Replacements in a nanobody designed against an Adf-1-like protein

The target is the Adf-1-like transcription factor from Bactrocera, or possibly one domain of it.

Target sequence: MDDEKLISLVESKSELYNKSSPFYKLQSRKDALWNEIGRELNASGEMCRRRWLTLRDRYGREARKANAPSGSGTEFQRQWHLLDSMKFLKPHILPRP

Starting nanobody, numbered sequentially along the chain: QVQLVESGGGLVRPGGSLRLSCAASGSISSISYMGWYRQAPGKQRELVARIFSSGSTIYADSVKGRFTISRDNAKNAVYLQMNSLKPEDTAVYYCNALISGYRSVTYWGQGTQVTVSS

Here is the predicted structure of the unmutated complex.
């Protein structure tokens, strides 16, 4: 599955990740959006949703690593290659200040 | 190090057209995608269109059928043809690119103003 294209498709459909979206709670709308994404990726909407949940969960872990204090040694670790592509999720996953 | 330079913004009447251009320069290893975001006053920046190295394209629902993204690989450039412009398209438009390498990094242009008004 093309993860970069999947991430971009989700970014274009804010109902899938933005709790402030007018239709965020409407499951039938989300199902329709996943089916649309599936058609674009030649995969089922369910496969796309499951892959997305995996990527989103990993982004949460990788974003916390990227926020580690300076001098912790983490600056020498390779960043996950999808970290930058998923930064639009930061305000929706990390706690408010 | 990569720089993105946008051009083509301006003032246009409703129903009019504009063509935005963005050229990437510098130490360009591999462009994974290029695209356009926009930000209206008081609103969050939103994805408008993206074109991948494969040629695949993605559009925001609000611009489908009116905007067309294209690229010129020889110039490392991306273009946004904006037709049937509406006042709600008024925003600062930002070019964006994902450059793949040892670290995959996104780069942003400084933005170009598009104003659609009578």

All structures and effects on binding are computed predictions, plausible guesses rather than measurements.

The first step replaces two nanobody residues, S to V at position 56 and V to F at position 105, and is predicted to be deleterious. In CDR2, S56 hydrogen bonds to target K5, whereas valine, having no hydroxyl, can only rest against it. That lysine also gains contact with binder I58 and loses it with F52. Position 105, in CDR3, grazes target D84 either way. The changes around K5 may be responsible, but neither replacement is tested alone. The starting nanobody remains the parent sequence.

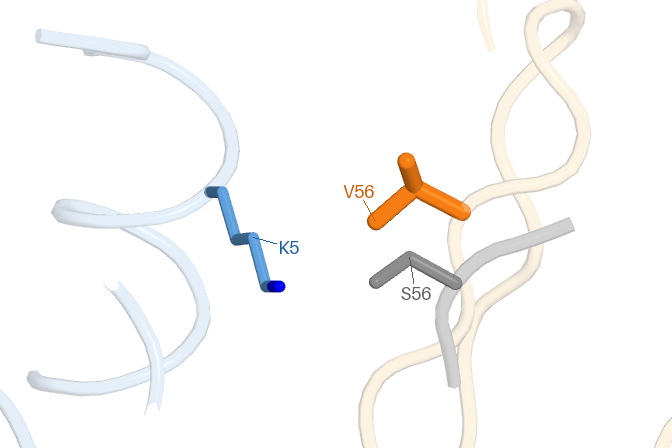
S to V at position 56 beside target K5, with the old side chain in gray, the new one in orange and the target in blue. Here and below, any dashes link polar atoms that lie close in one sampled model; the text goes by what most predictions agree on, which may be fewer bonds.

Next, I to V at position 58 is predicted to be advantageous. Isoleucine at this CDR2 site lies against target S8 and L9. Valine keeps those contacts and adds target K5, although binder L47 loses touch with target S12. The shorter branched side chain probably fits more snugly against the target helix. V58 enters the parent sequence.

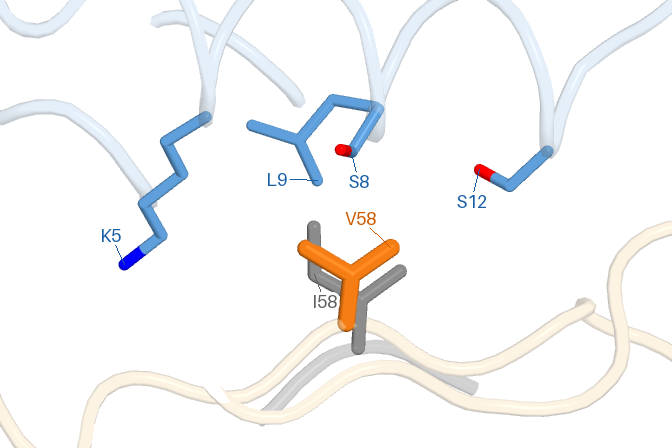
I to V at position 58, with target K5, S8, L9 and S12.

In CDR3, S to R at position 100 with Y to R at position 102 is predicted to be neutral. Neither original residue engages the target consistently. R100 forms a salt bridge with target E4, while R102 finds no lasting partner. The attraction may only repay the cost of desolvating and ordering a flexible arginine. Neither replacement is kept.

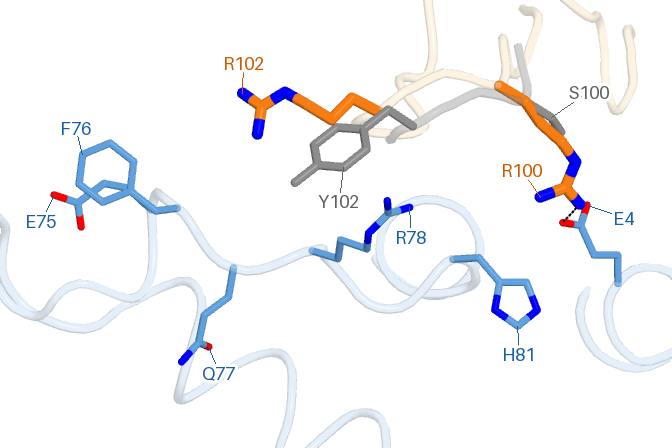
S to R at position 100 and Y to R at position 102, with target E4, E75 to R78 and H81.

Combining R to S at position 50 with R to Y at position 103 is predicted to be severely damaging. R50, in CDR2, hydrogen bonds to target S8 and forms a salt bridge with target E11, while R103 only skims the target around E75 to Q79. The variant cannot be placed reliably, so its contacts are unknown. Serine lacks the reach and charge of R50, making that replacement the likelier cause, though unproven. The parent sequence stands.

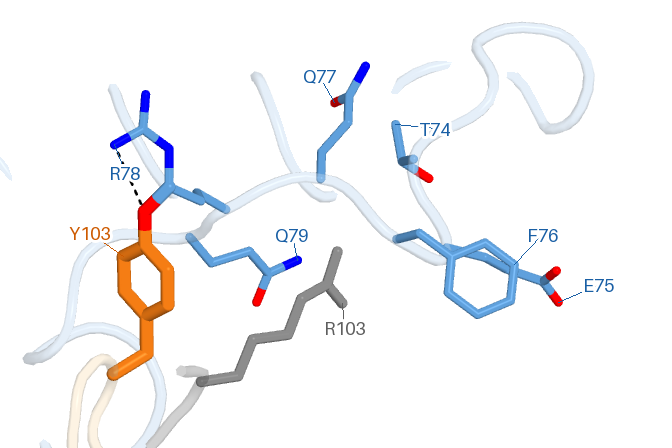
R to Y at position 103, with target T74 through Q79.

On its own, Y to R at position 102 is predicted to be tolerated. Arginine gains a backbone hydrogen bond with target R78, where tyrosine has no regular contact. This bond apparently adds little, and the replacement is not carried forward.

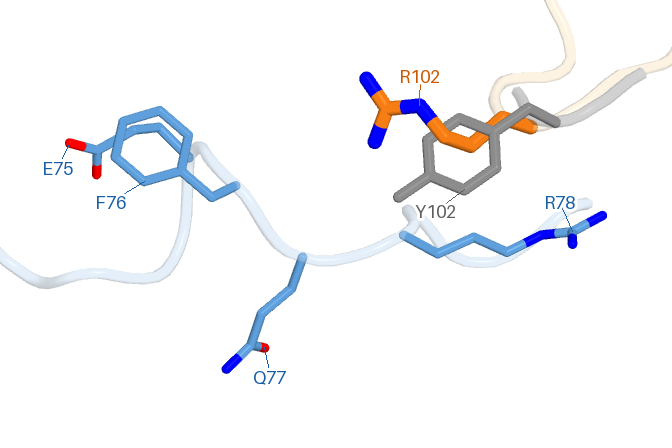
Y to R at position 102, with target E75, F76, Q77 and R78.

The following step, R to T at position 50 and F to W at position 52, is predicted to be strongly deleterious. Threonine loses the salt bridge to target E11 and only just reaches target S8. F52 lies across target E4, K5 and S8, but the bulkier tryptophan retains only E4. Both replacements thin the contact with the same helix, so either could contribute, and both are discarded.

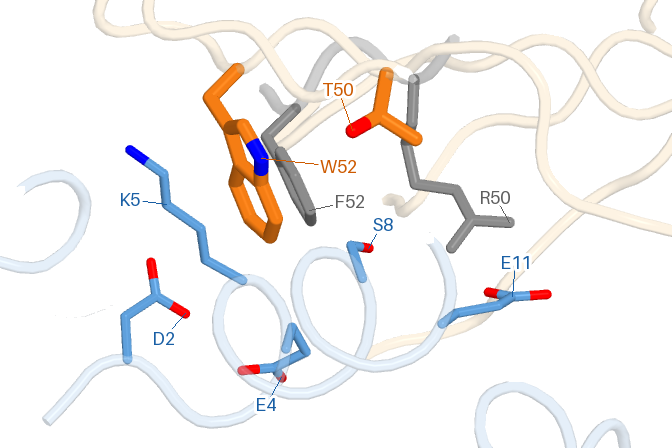
R to T at position 50 and F to W at position 52, with target D2, E4, K5, S8 and E11.

Y to P at position 102 is predicted to be neutral. Neither residue holds a persistent contact with the target. Since tyrosine, arginine and the rigid proline fare alike, this side chain probably matters little to the interface. The parent sequence keeps Y102.

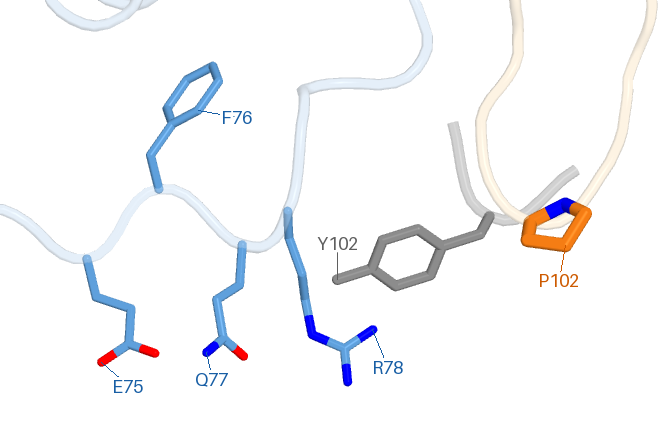
Y to P at position 102, with target E75 through R78.

L to P at position 98 is predicted to be damaging. This CDR3 leucine brushes target E4 and S85, and proline loses even those light contacts. Leucine may also support the shape of the loop, which proline could disturb by restricting the backbone and removing its amide hydrogen. L98 stays.

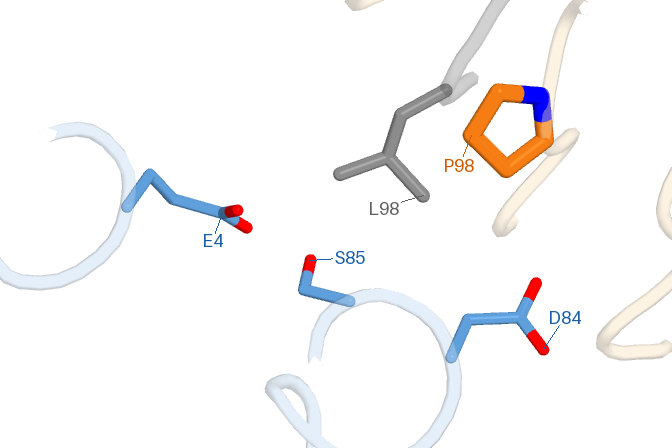
L to P at position 98, with target E4, D84 and S85.

Back in CDR2, F to T at position 52 is predicted to be highly deleterious. The phenyl ring covers target E4, K5 and S8, and with threonine no dependable binding arrangement emerges. Even charged residues have nonpolar stretches that a flat ring can lean on, and threonine is presumably too small to span them. This single replacement shows that F52 matters to the prediction in its own right, and phenylalanine is retained.

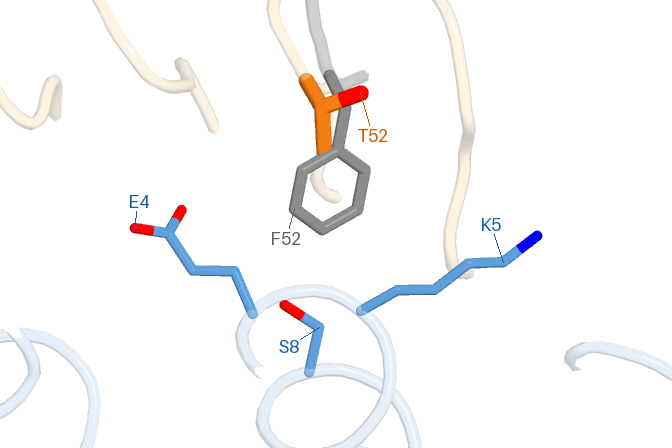
F to T at position 52, with target E4, K5 and S8.

Together, S to Y at position 104 and T to P at position 106 are predicted to be damaging. Tyrosine settles against target H81, which serine only approaches. Proline touches target D84 but loses the backbone hydrogen bond that T106 makes to it, as expected of a residue without an amide hydrogen. That loss may outweigh the new aromatic contact, and the pair is dropped.

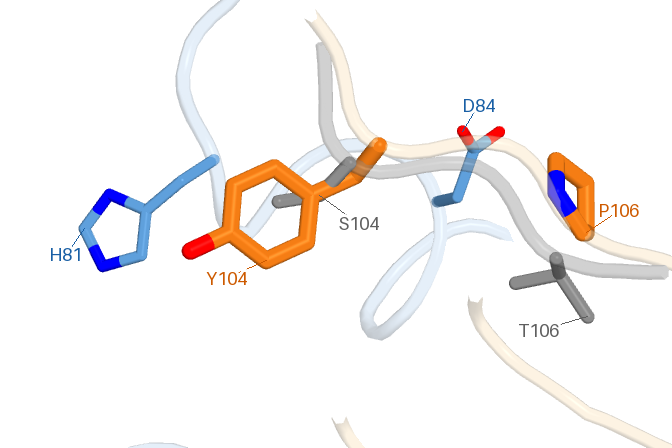
S to Y at position 104 and T to P at position 106, with target H81 and D84.

Y to F at position 59 is predicted to be tolerated. Either ring makes only glancing contact with target S12, so the hydroxyl seems dispensable. Elsewhere, binder T106 gains packing against target D84 without evident benefit. The parent sequence is unchanged.

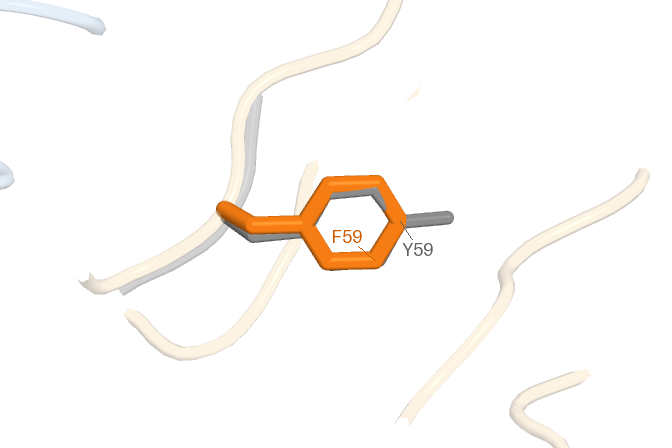
Y to F at position 59, with no target residue near enough to draw.

F to L at position 52 with V to P at position 58 is predicted to be severely damaging. The nanobody shifts to a different orientation, in which leucine merely grazes target S8 and S85. Proline meets target E4 instead of the K5, S8 and L9 that valine covers. Losing the ring or constraining CDR2 could each unseat the nanobody, and neither replacement is kept.

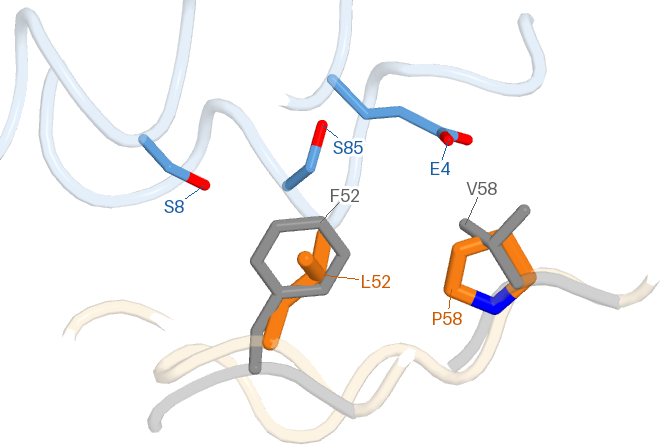
F to L at position 52 and V to P at position 58, with the old binder laid onto the new orientation beside target E4, S8 and S85.

Pairing R to Y at position 50 with L to A at position 98 is predicted to be strongly deleterious. No trustworthy placement results, so the new contacts cannot be read. Uncharged tyrosine cannot reproduce the salt bridge to target E11, and alanine removes most of the side chain near target E4 and S85. Either loss could contribute, and the parent sequence stands.

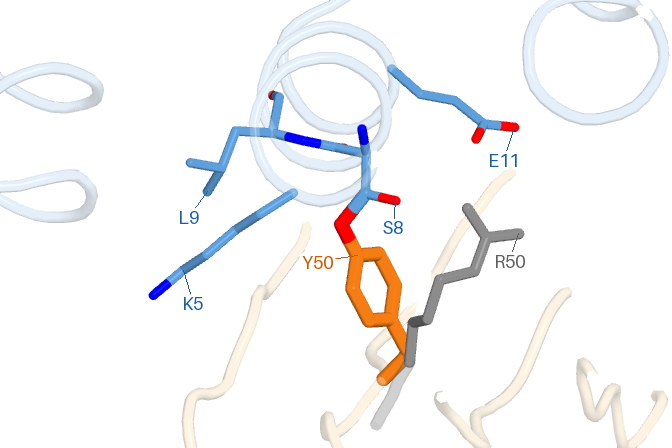
R to Y at position 50, with target K5, S8, L9 and E11.

The step pairing S to T at position 104 with V to T at position 105 is predicted to be beneficial. Before and after, position 104 lightly touches target H81 and D84, and position 105 lightly touches D84. Binder T106 gains packing against D84, but it does so in the neutral step at position 59 too, so the contacts do not explain the gain. Neither threonine can be credited alone, and both join the parent sequence.

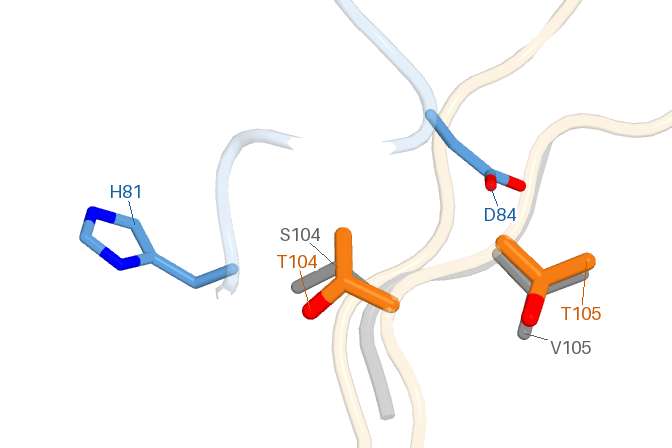
S to T at position 104 and V to T at position 105, with target H81 and D84.

Y to R at position 33 with T to N at position 105 is predicted to be damaging. In CDR1, tyrosine only skims target E4 and S85, whereas arginine forms a salt bridge with E4 and a hydrogen bond with S85. Position 105 still brushes target D84, but binder T106 loses its packing there. The new polar bonds may not make up for what the two replacements remove, and both are dropped.

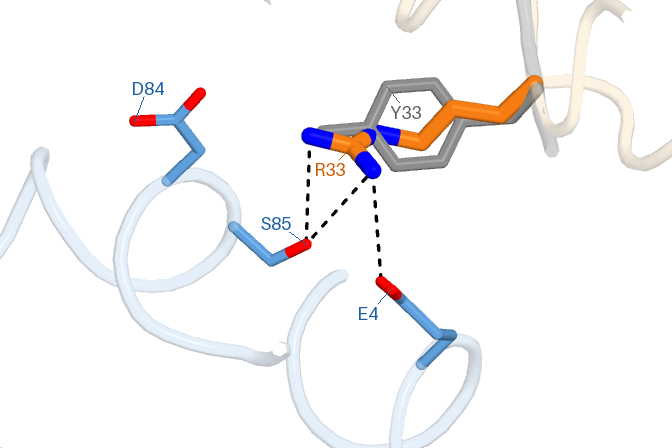
Y to R at position 33, with target E4, D84 and S85.

T to S at position 106 is predicted to be neutral. Serine preserves the backbone hydrogen bond to target D84. It trades threonine's packing on D84 and hydrogen bond to target K87 for a side-chain hydrogen bond to D84, apparently an even exchange. T106 stays.

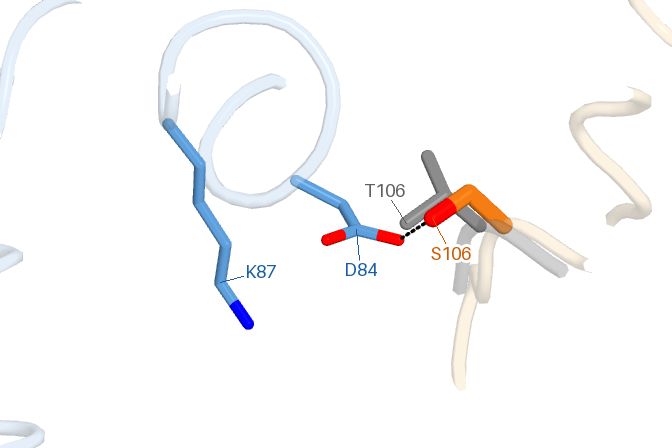
T to S at position 106, with target D84 and K87.

T to W at position 57 with L to Y at position 98 is predicted to be highly deleterious. Position 57 hardly reaches target K5 either way. Tyrosine hydrogen bonds to the backbone of target H81 in place of leucine's light contacts with target E4, D84 and S85, and binder T106 stops packing against D84. The larger ring may crowd CDR3, though tryptophan could also be responsible. Neither is kept.

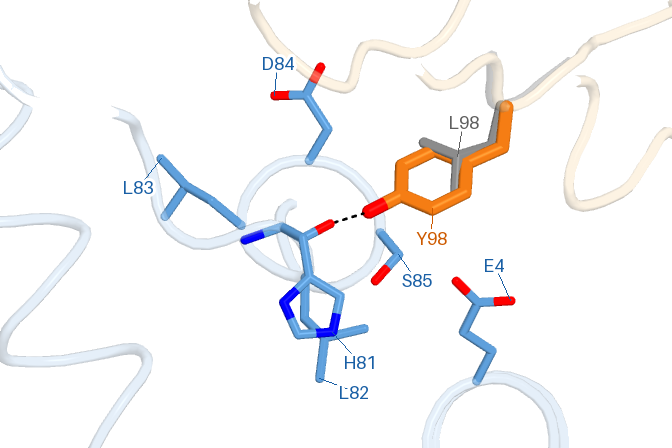
L to Y at position 98, with target E4 and H81 through S85.

The best design carries I to V at position 58, S to T at position 104 and V to T at position 105. Together these are predicted to be strongly advantageous over the start, with moderate confidence in the modelled interface.

Final nanobody: QVQLVESGGGLVRPGGSLRLSCAASGSISSISYMGWYRQAPGKQRELVARIFSSGSTVYADSVKGRFTISRDNAKNAVYLQMNSLKPEDTAVYYCNALISGYRTTTYWGQGTQVTVSS

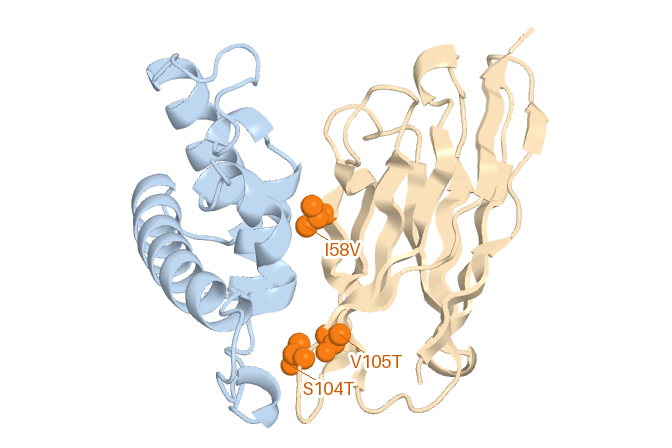
The final complex, with the target in pale blue, the binder in pale orange and the side chains that differ from the start as orange spheres.

Against this target, the predictions favor a binder that covers the helix from E4 to E11. On the binder, that means a long, positive arginine at 50, a phenyl ring at 52, a compact valine at 58 and probably a small hydrogen-bonding residue at 56, with framework Y37 and L47 against target E11. In CDR3 they favor threonine or serine at 106, whose backbone bonds to target D84, along with the threonine pair at 104 and 105 and leucine at 98. Positions 59 and 102 tolerate the replacements tried. The predictions argue against replacing R50 or F52, against proline at 98 and probably at 106, and against assuming that an added salt bridge to target E4 will help.